Engineer: The target is a DUF371 domain-containing protein from Halopiger: MEEIIHARGHENVSAEHASTFEVTTDDYLTPAGDCILAIEADRAPADFDPDFIAACQDREATITFEIEADGHRDSVVGRGDPDLEFTNERSAVGRTSEYVDDRTIMNGAAFAAEGFDRELVEALADGAEATVTITVE

The starting design is a 69-residue minibinder: GKSKAQIVAEVYLKYRKEKDGEIIVKELKKRGLNVKLKPEELYDYVGSPAPQRVEKGEDSKPVDEFLKN

The two are predicted to dock like this:
Amino acid sequence: MEEIIHARGHENVSAEHASTFEVTTDDYLTPAGDCILAIEADRAPADFDPDFIAACQDREATITFEIEADGHRDSVVGRGDPDLEFTNERSAVGRTSEYVDDRTIMNGAAFAAEGFDRELVEALADGAEATVTITVE
Amino acid sequence: GKSKAQIVAEVYLKYRKEKDGEIIVKELKKRGLNVKLKPEELYDYVGSPAPQRVEKGEDSKPVDEFLKN
């Protein structure tokens, strides 16, 4: 099962945060937003299909976040959690920790913003259009 | 004065390169703010987009969710 988000990069994309990564519907990014990979996302967790959400609400679920921009792609694997909410209307956040809130789409991720491929991050920092694919198994 | 959200954002931005929530908890406590999250959860939570939204004056909700009243 998968969900697709269309977004874009921004000149302030740094992808330096060690424990989270994020895609947001916000139309701005400041240097403070060091977890954010892409902005102007066309969808947020609250927009996801109920069957996809239910599949993610299982600690045995494997969730993969993939982002592609300008021919560069990378992905990270994390886990589902019964406590995932998928109720936030602005941001989707993956985390290496166990923490869960209404933005969280996976926890236990293998890496966070700082772990994404540098060529991909450079494309995002150039403002490239981005396609995010979130898959649950 | 500064709001609680502004103080949290300033502490995060000052210490974020340490990548250590215990440092952030300590610095918030020096400024009279007690945190209900674990240190690793605080770094994790605050590093999500809250600092830039505080800079824009939009959102104190993330701060209220992890500070003790």

How does it sit?

Analyst: Every structure and outcome here is computed, with nothing measured. Binder Y12, L13 and R16 meet target H17 and the loop from P31 to D34. In helix 3, binder Y43 lies against target H17 to S19, while binder D44 pairs with target R95. Helix 4 spans target E22, D26 and Y28 to T30.

Engineer: Would D to E at binder position 64, which has no steady target contact, hurt binding?

Analyst: No, it's predicted to help, actually. The glutamate has no steady partner either, so contacts don't explain the gain. This becomes the reference, the best design so far, on which trials build.

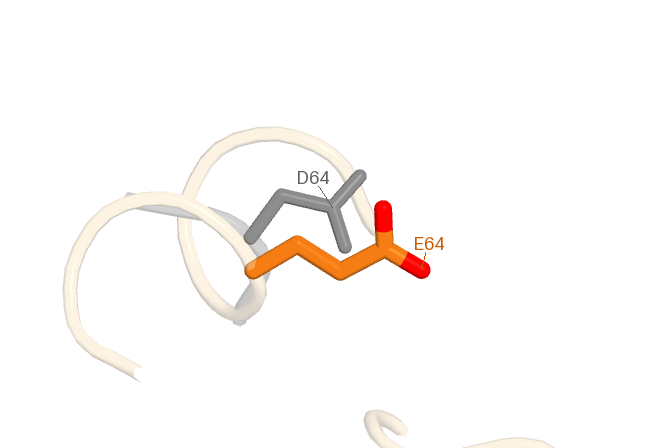
D to E at position 64, with old side chains gray, new ones orange and target residues blue, though none is near enough to appear here. Only one of the repeated predictions is pictured each time, with dashes for its possible hydrogen bonds; a bond that most other predictions lack is treated as absent in the text.

Engineer: How is recognition affected by I to L at position 23, G to S at 47 and Q to N at 52? Binder I23 has no lasting contact, G47 grazes the target, and Q52 lies along target Y28 to T30, hydrogen-bonding to T30's backbone.

Analyst: Predicted recognition suffers, and no reliable pose emerges. The shorter asparagine might miss that backbone, but no substitution is isolated.

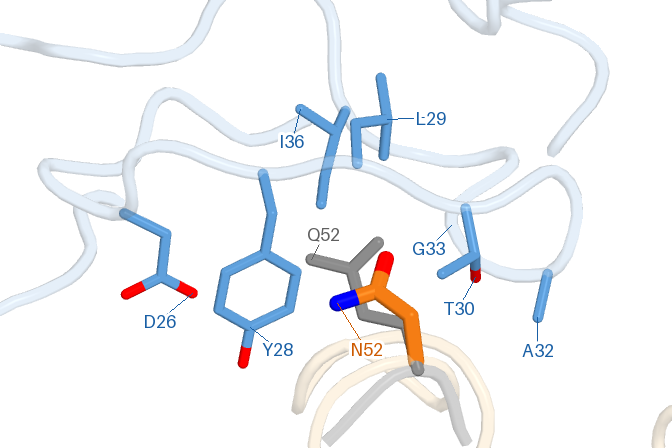
Q to N at position 52, near target Y28, L29 and T30.

Engineer: Binder E58 hydrogen-bonds to target Y28 and pairs with target R90. Does E to K at position 58 bind more tightly than the reference?

Analyst: No, less tightly, by prediction, and its placement is uncertain. A positive lysine probably repels the arginine that glutamate attracts.

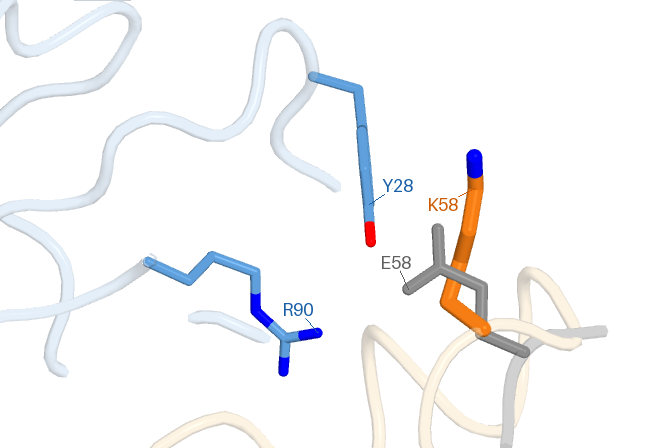
E to K at position 58, beside target Y28 and R90.

Engineer: Would D to T at position 44 hurt? The aspartate salt-bridges to target R95 and hydrogen-bonds to target S19 and S97.

Analyst: Yes, it's predicted to hurt. The new contacts are unclear, but neutral threonine cannot supply the salt bridge, which likely matters.

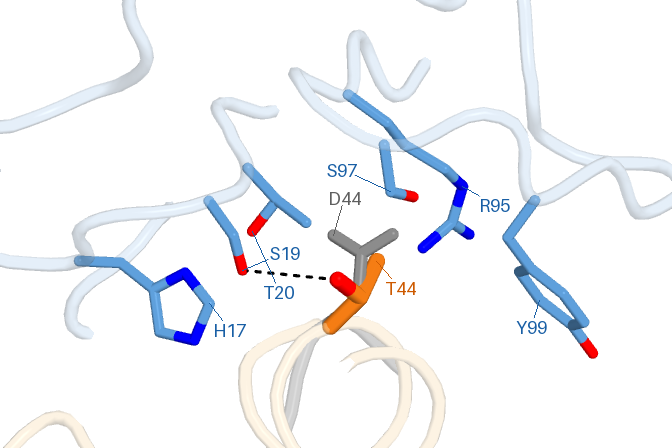
D to T at position 44, among target S19, R95 and S97.

Engineer: What does Y to P at position 43 do to recognition? The tyrosine rests on target H17 to S19, with its own backbone bonding to H17.

Analyst: Recognition is expected to suffer greatly, with no dependable pose. Proline lacks both the aromatic ring and a backbone NH, so it plausibly disrupts packing and hydrogen bonding together.

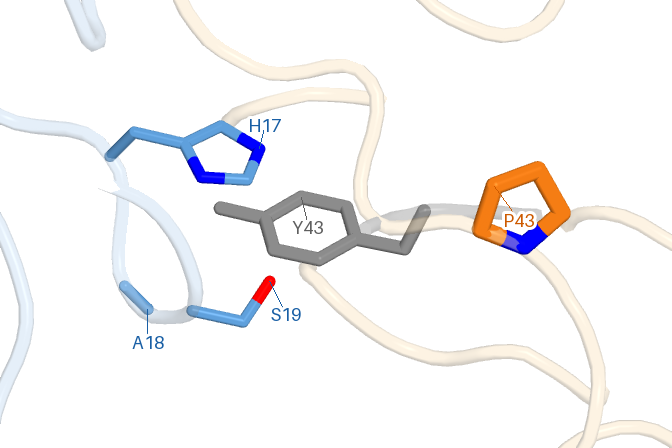
Y to P at position 43, overlaid on the earlier pose beside target H17, A18 and S19.

Engineer: Is binding tighter with L to E at position 13, Y to F at 43 and P to H at 49? The old residues touch target A32, H17 to S19, and E22, respectively.

Analyst: No, it's computed to be weaker, and the binder can't be placed reliably. A charge against target A32, a lost hydroxyl or histidine's bulk could each be responsible.

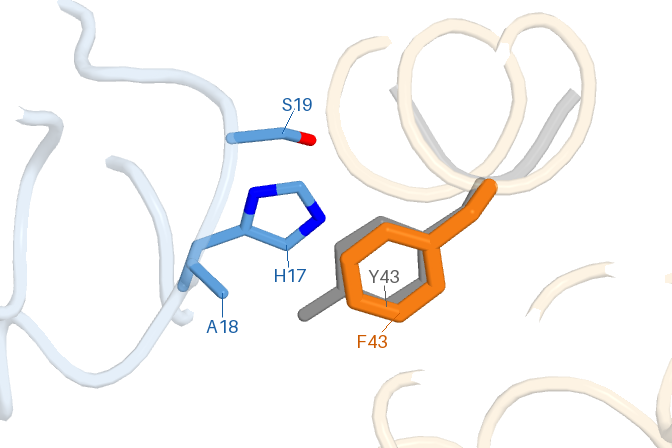
Y to F at position 43, near target H17, A18 and S19.

Engineer: Would D to N at position 44, G to P at 47 and E to D at 55 hurt? In order, the originals pair with target R95, brush target H17 and hydrogen-bond to target T30.

Analyst: Yes, they're predicted to hurt badly, leaving the pose unresolved. Lost charge, a stiffened loop and shorter reach are all candidates, inseparable in this trial.

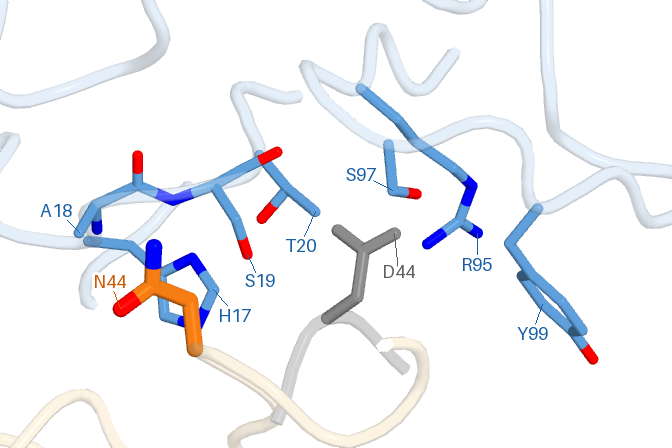
D to N at position 44, overlaid on the earlier pose near target S19, R95 and S97.

Engineer: Binder R16 bonds to the backbone of target P31 and salt-bridges to target D34. Could you help me understand R to S at position 16?

Analyst: Modelled recognition suffers. Serine only skims target D34, and although binder Y12 gains a hydrogen bond to target H17, that apparently can't replace arginine's reach and charge.

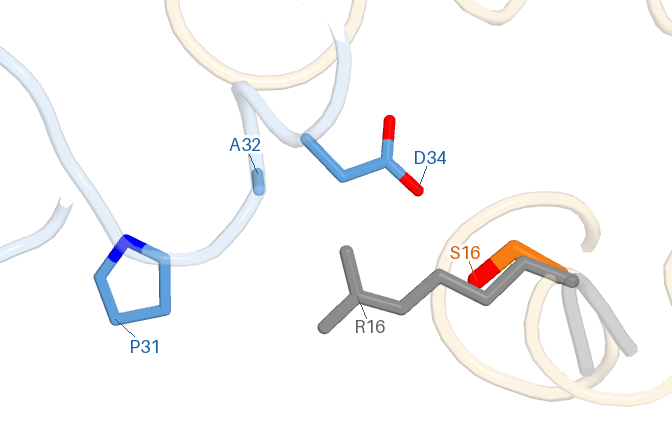
R to S at position 16, beside target P31, A32 and D34.

Engineer: Does R to E at position 16, replacing that same partner of target P31 and D34, tighten binding?

Analyst: No, predicted binding is far weaker, with no trustworthy pose. Glutamate probably repels target D34, which would explain why reversing the charge costs more than removing it.

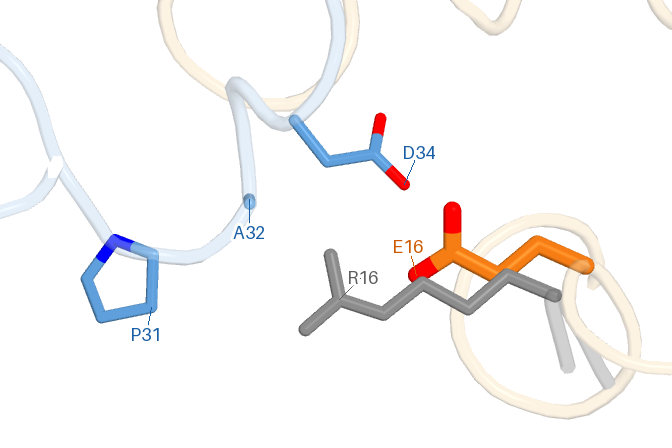
R to E at position 16, beside target P31, A32 and D34.

Engineer: Would Y to W at position 12 with P to S at 49 hurt? The tyrosine hydrogen-bonds to target D34, and the proline leans on target E22.

Analyst: No, they're predicted to help greatly, and both enter the reference. Tryptophan sits against target H17 and A32, bonding to A32's backbone, while serine hydrogen-bonds to target E22. Binder R16 also gains a salt bridge to target E16. A broader ring and a hydroxyl facing an acid may both contribute.

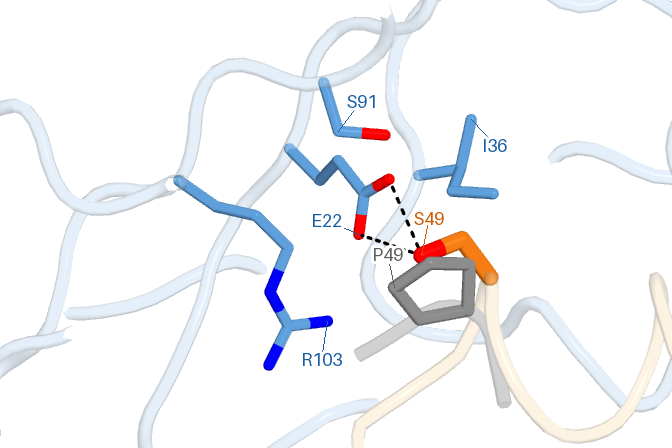
P to S at position 49, near target E22 and I36.

Engineer: Is binding tighter with L to V at position 37 and Y to D at 45? The leucine has no steady contact; the tyrosine lies on target Y99, and its backbone bonds to target R103.

Analyst: No, it's expected to loosen. Valine stays out of contact. Aspartate still touches target Y99 and pairs with target R103, but sits near target D101. That repulsion or the lost ring may outweigh the new bridge, though valine could matter too.

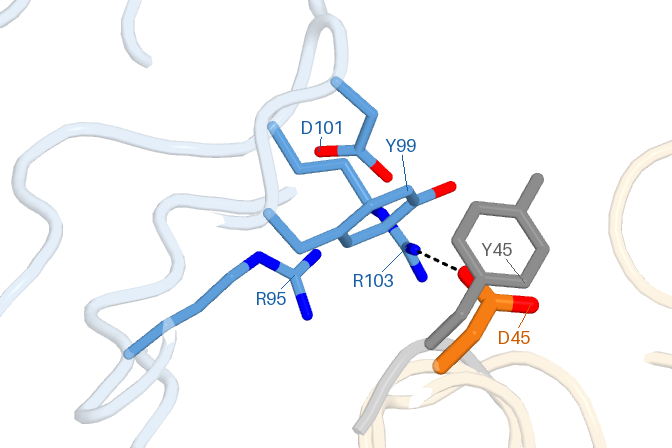
Y to D at position 45, among target Y99, D101 and R103.

Engineer: How does W to Y at position 12 alone affect recognition, given tryptophan's contacts with target H17 and A32?

Analyst: Recognition suffers in the prediction. Tyrosine hydrogen-bonds to target H17 and D34 but leaves target A32, and binder R16 loses target E16. Tryptophan seems to fit better in this setting.

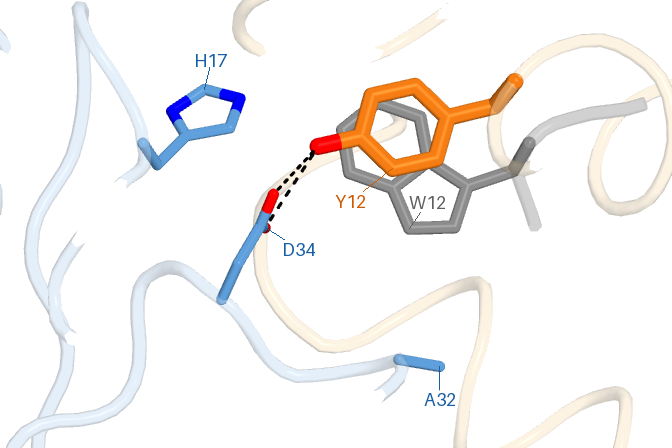
W to Y at position 12, near target H17, A32 and D34.

Engineer: Would A to V at position 50 hurt, when the alanine has no lasting target contact?

Analyst: Yes, it's predicted to. Valine grazes target R103, and binder W12 loses its packing against target A32. The branched side chain may unsettle helix 4 or shift the binder.

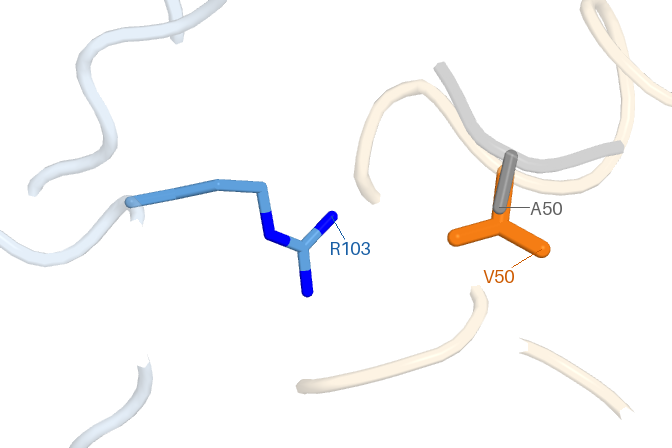
A to V at position 50, near target R103.

Engineer: What about L to F at position 13 with R to H at 53? The leucine touches target A32; the arginine salt-bridges to target D26 and hydrogen-bonds to target T24 and S91.

Analyst: Computed recognition suffers severely. Phenylalanine still meets target A32, but binder W12 no longer packs there. Histidine bonds to target D26 and R90, without the salt bridge or the original hydrogen bonds. Losing that network is a plausible cause, as is crowding by phenylalanine.

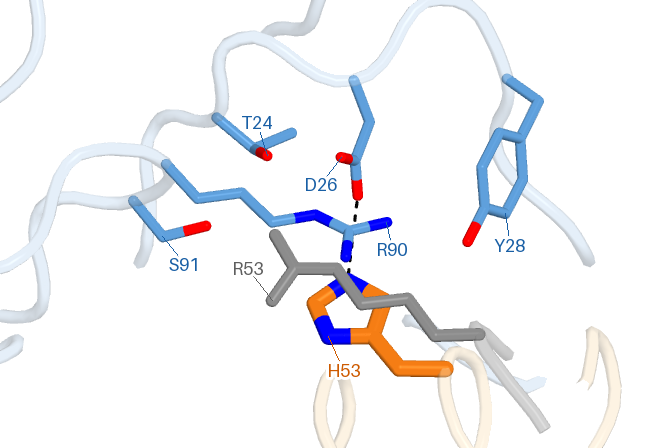
R to H at position 53, among target T24, D26, R90 and S91.

Engineer: Does K to E at position 19 with G to L at 47 bind more tightly? The lysine pairs with target E114 and bonds to target E16's backbone; the glycine brushes target H17.

Analyst: No, far less tightly, as modelled. Glutamate loses both contacts, and leucine still only brushes target H17. An acid probably suits these acidic neighbours poorly, and the loop may need glycine's flexibility.

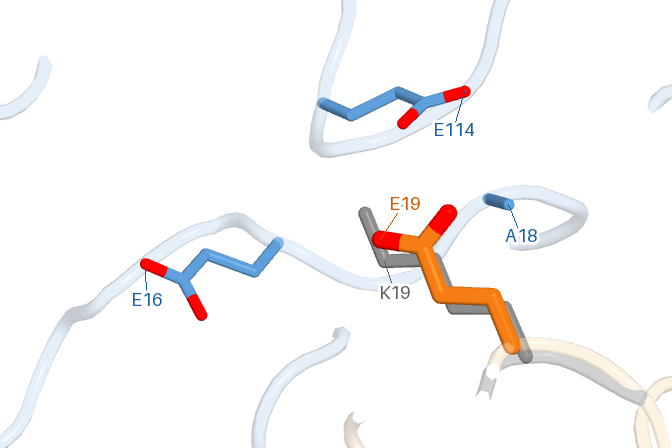
K to E at position 19, near target E16, A18 and E114.

Engineer: Would W to Y at position 12, K to S at 38 and A to V at 50 hurt? Only the tryptophan has steady contacts, with target H17 and A32.

Analyst: Yes, they're predicted to hurt. Tyrosine bonds to target D34, serine has no steady partner, and valine skims target R103. This fits the separate losses from the substitutions at 12 and 50.

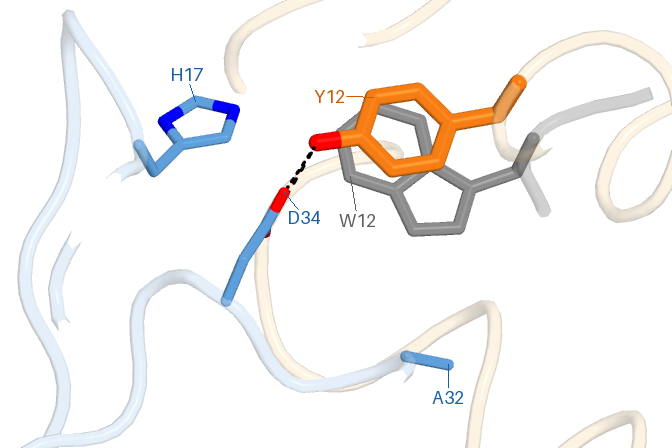
W to Y at position 12, beside target H17, A32 and D34.

Engineer: How does Y to R at position 45 affect recognition? That tyrosine packs against target Y99, its backbone bonded to target R103.

Analyst: Recognition is expected to suffer. Arginine keeps both contacts, while binder R16 replaces W12 in packing against target A32. With both charges faring worse here, an uncharged ring seems preferable.

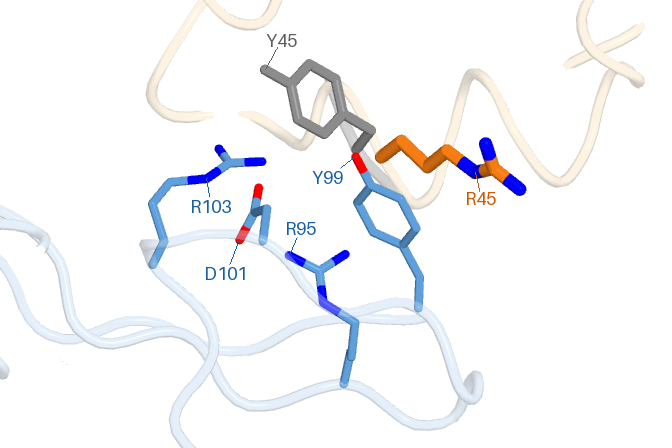
Y to R at position 45, near target Y99, D101 and R103.

Engineer: Is binding tighter with W to Y at position 12, G to P at 21 and P to I at 51? The tryptophan engages target H17 and A32, the glycine has no steady contact, and the proline grazes target A32.

Analyst: Yes, it's predicted to be tighter, and all three are kept. Tyrosine only brushes target H17, and the other two make no steady contact. Binder K17 gains a salt bridge to target E16 as binder R16 and K19 let go of it, and R16 now packs and bonds at target A32. Since tyrosine alone fares worse, the other substitutions may help indirectly by reshaping the binder, but contacts don't establish how.

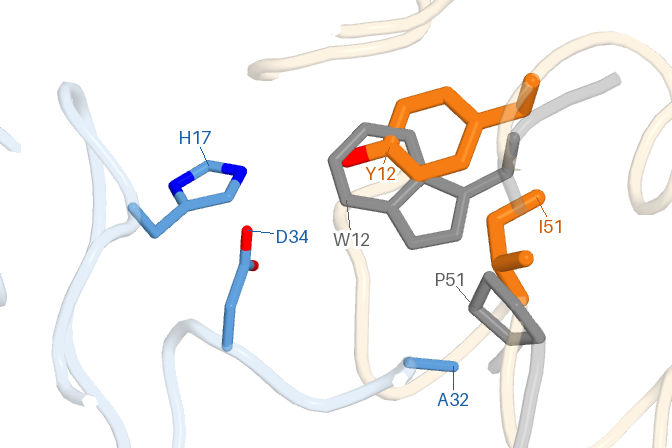
W to Y at position 12 and P to I at 51, with target H17, A32 and D34.

Engineer: Which design is best overall?

Analyst: That one, predicted to bind far better than the start. It carries G to P at position 21, P to S at 49, P to I at 51 and D to E at 64: GKSKAQIVAEVYLKYRKEKDPEIIVKELKKRGLNVKLKPEELYDYVGSSAIQRVEKGEDSKPVEEFLKN

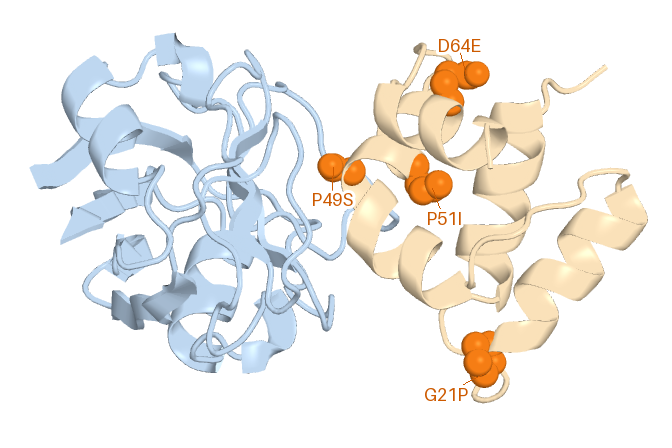
The final complex, with the target pale blue, the binder pale orange and side chains that differ from the start as orange spheres.

Engineer: What does this target want from a binder?

Analyst: The predictions favor matched charges: binder R16 against target D34, binder D44 against target R95, binder E58 against target R90 and, less certainly, binder R53 against target D26. They favor tyrosines at 43 and 45, against the target's H17 loop and Y99, and retain binder Q52 along target Y28 to T30. Serine at 49 appears to suit target E22, while the better aromatic at 12 depends on the rest of the binder. Binder E64 and the P21 and I51 combination are favored without steady contacts.

They disfavor removing or reversing those charges, proline at 43, a charge at 45 and valine at 50. Glycine at 47 looks worth keeping, although it is only ever replaced alongside other substitutions.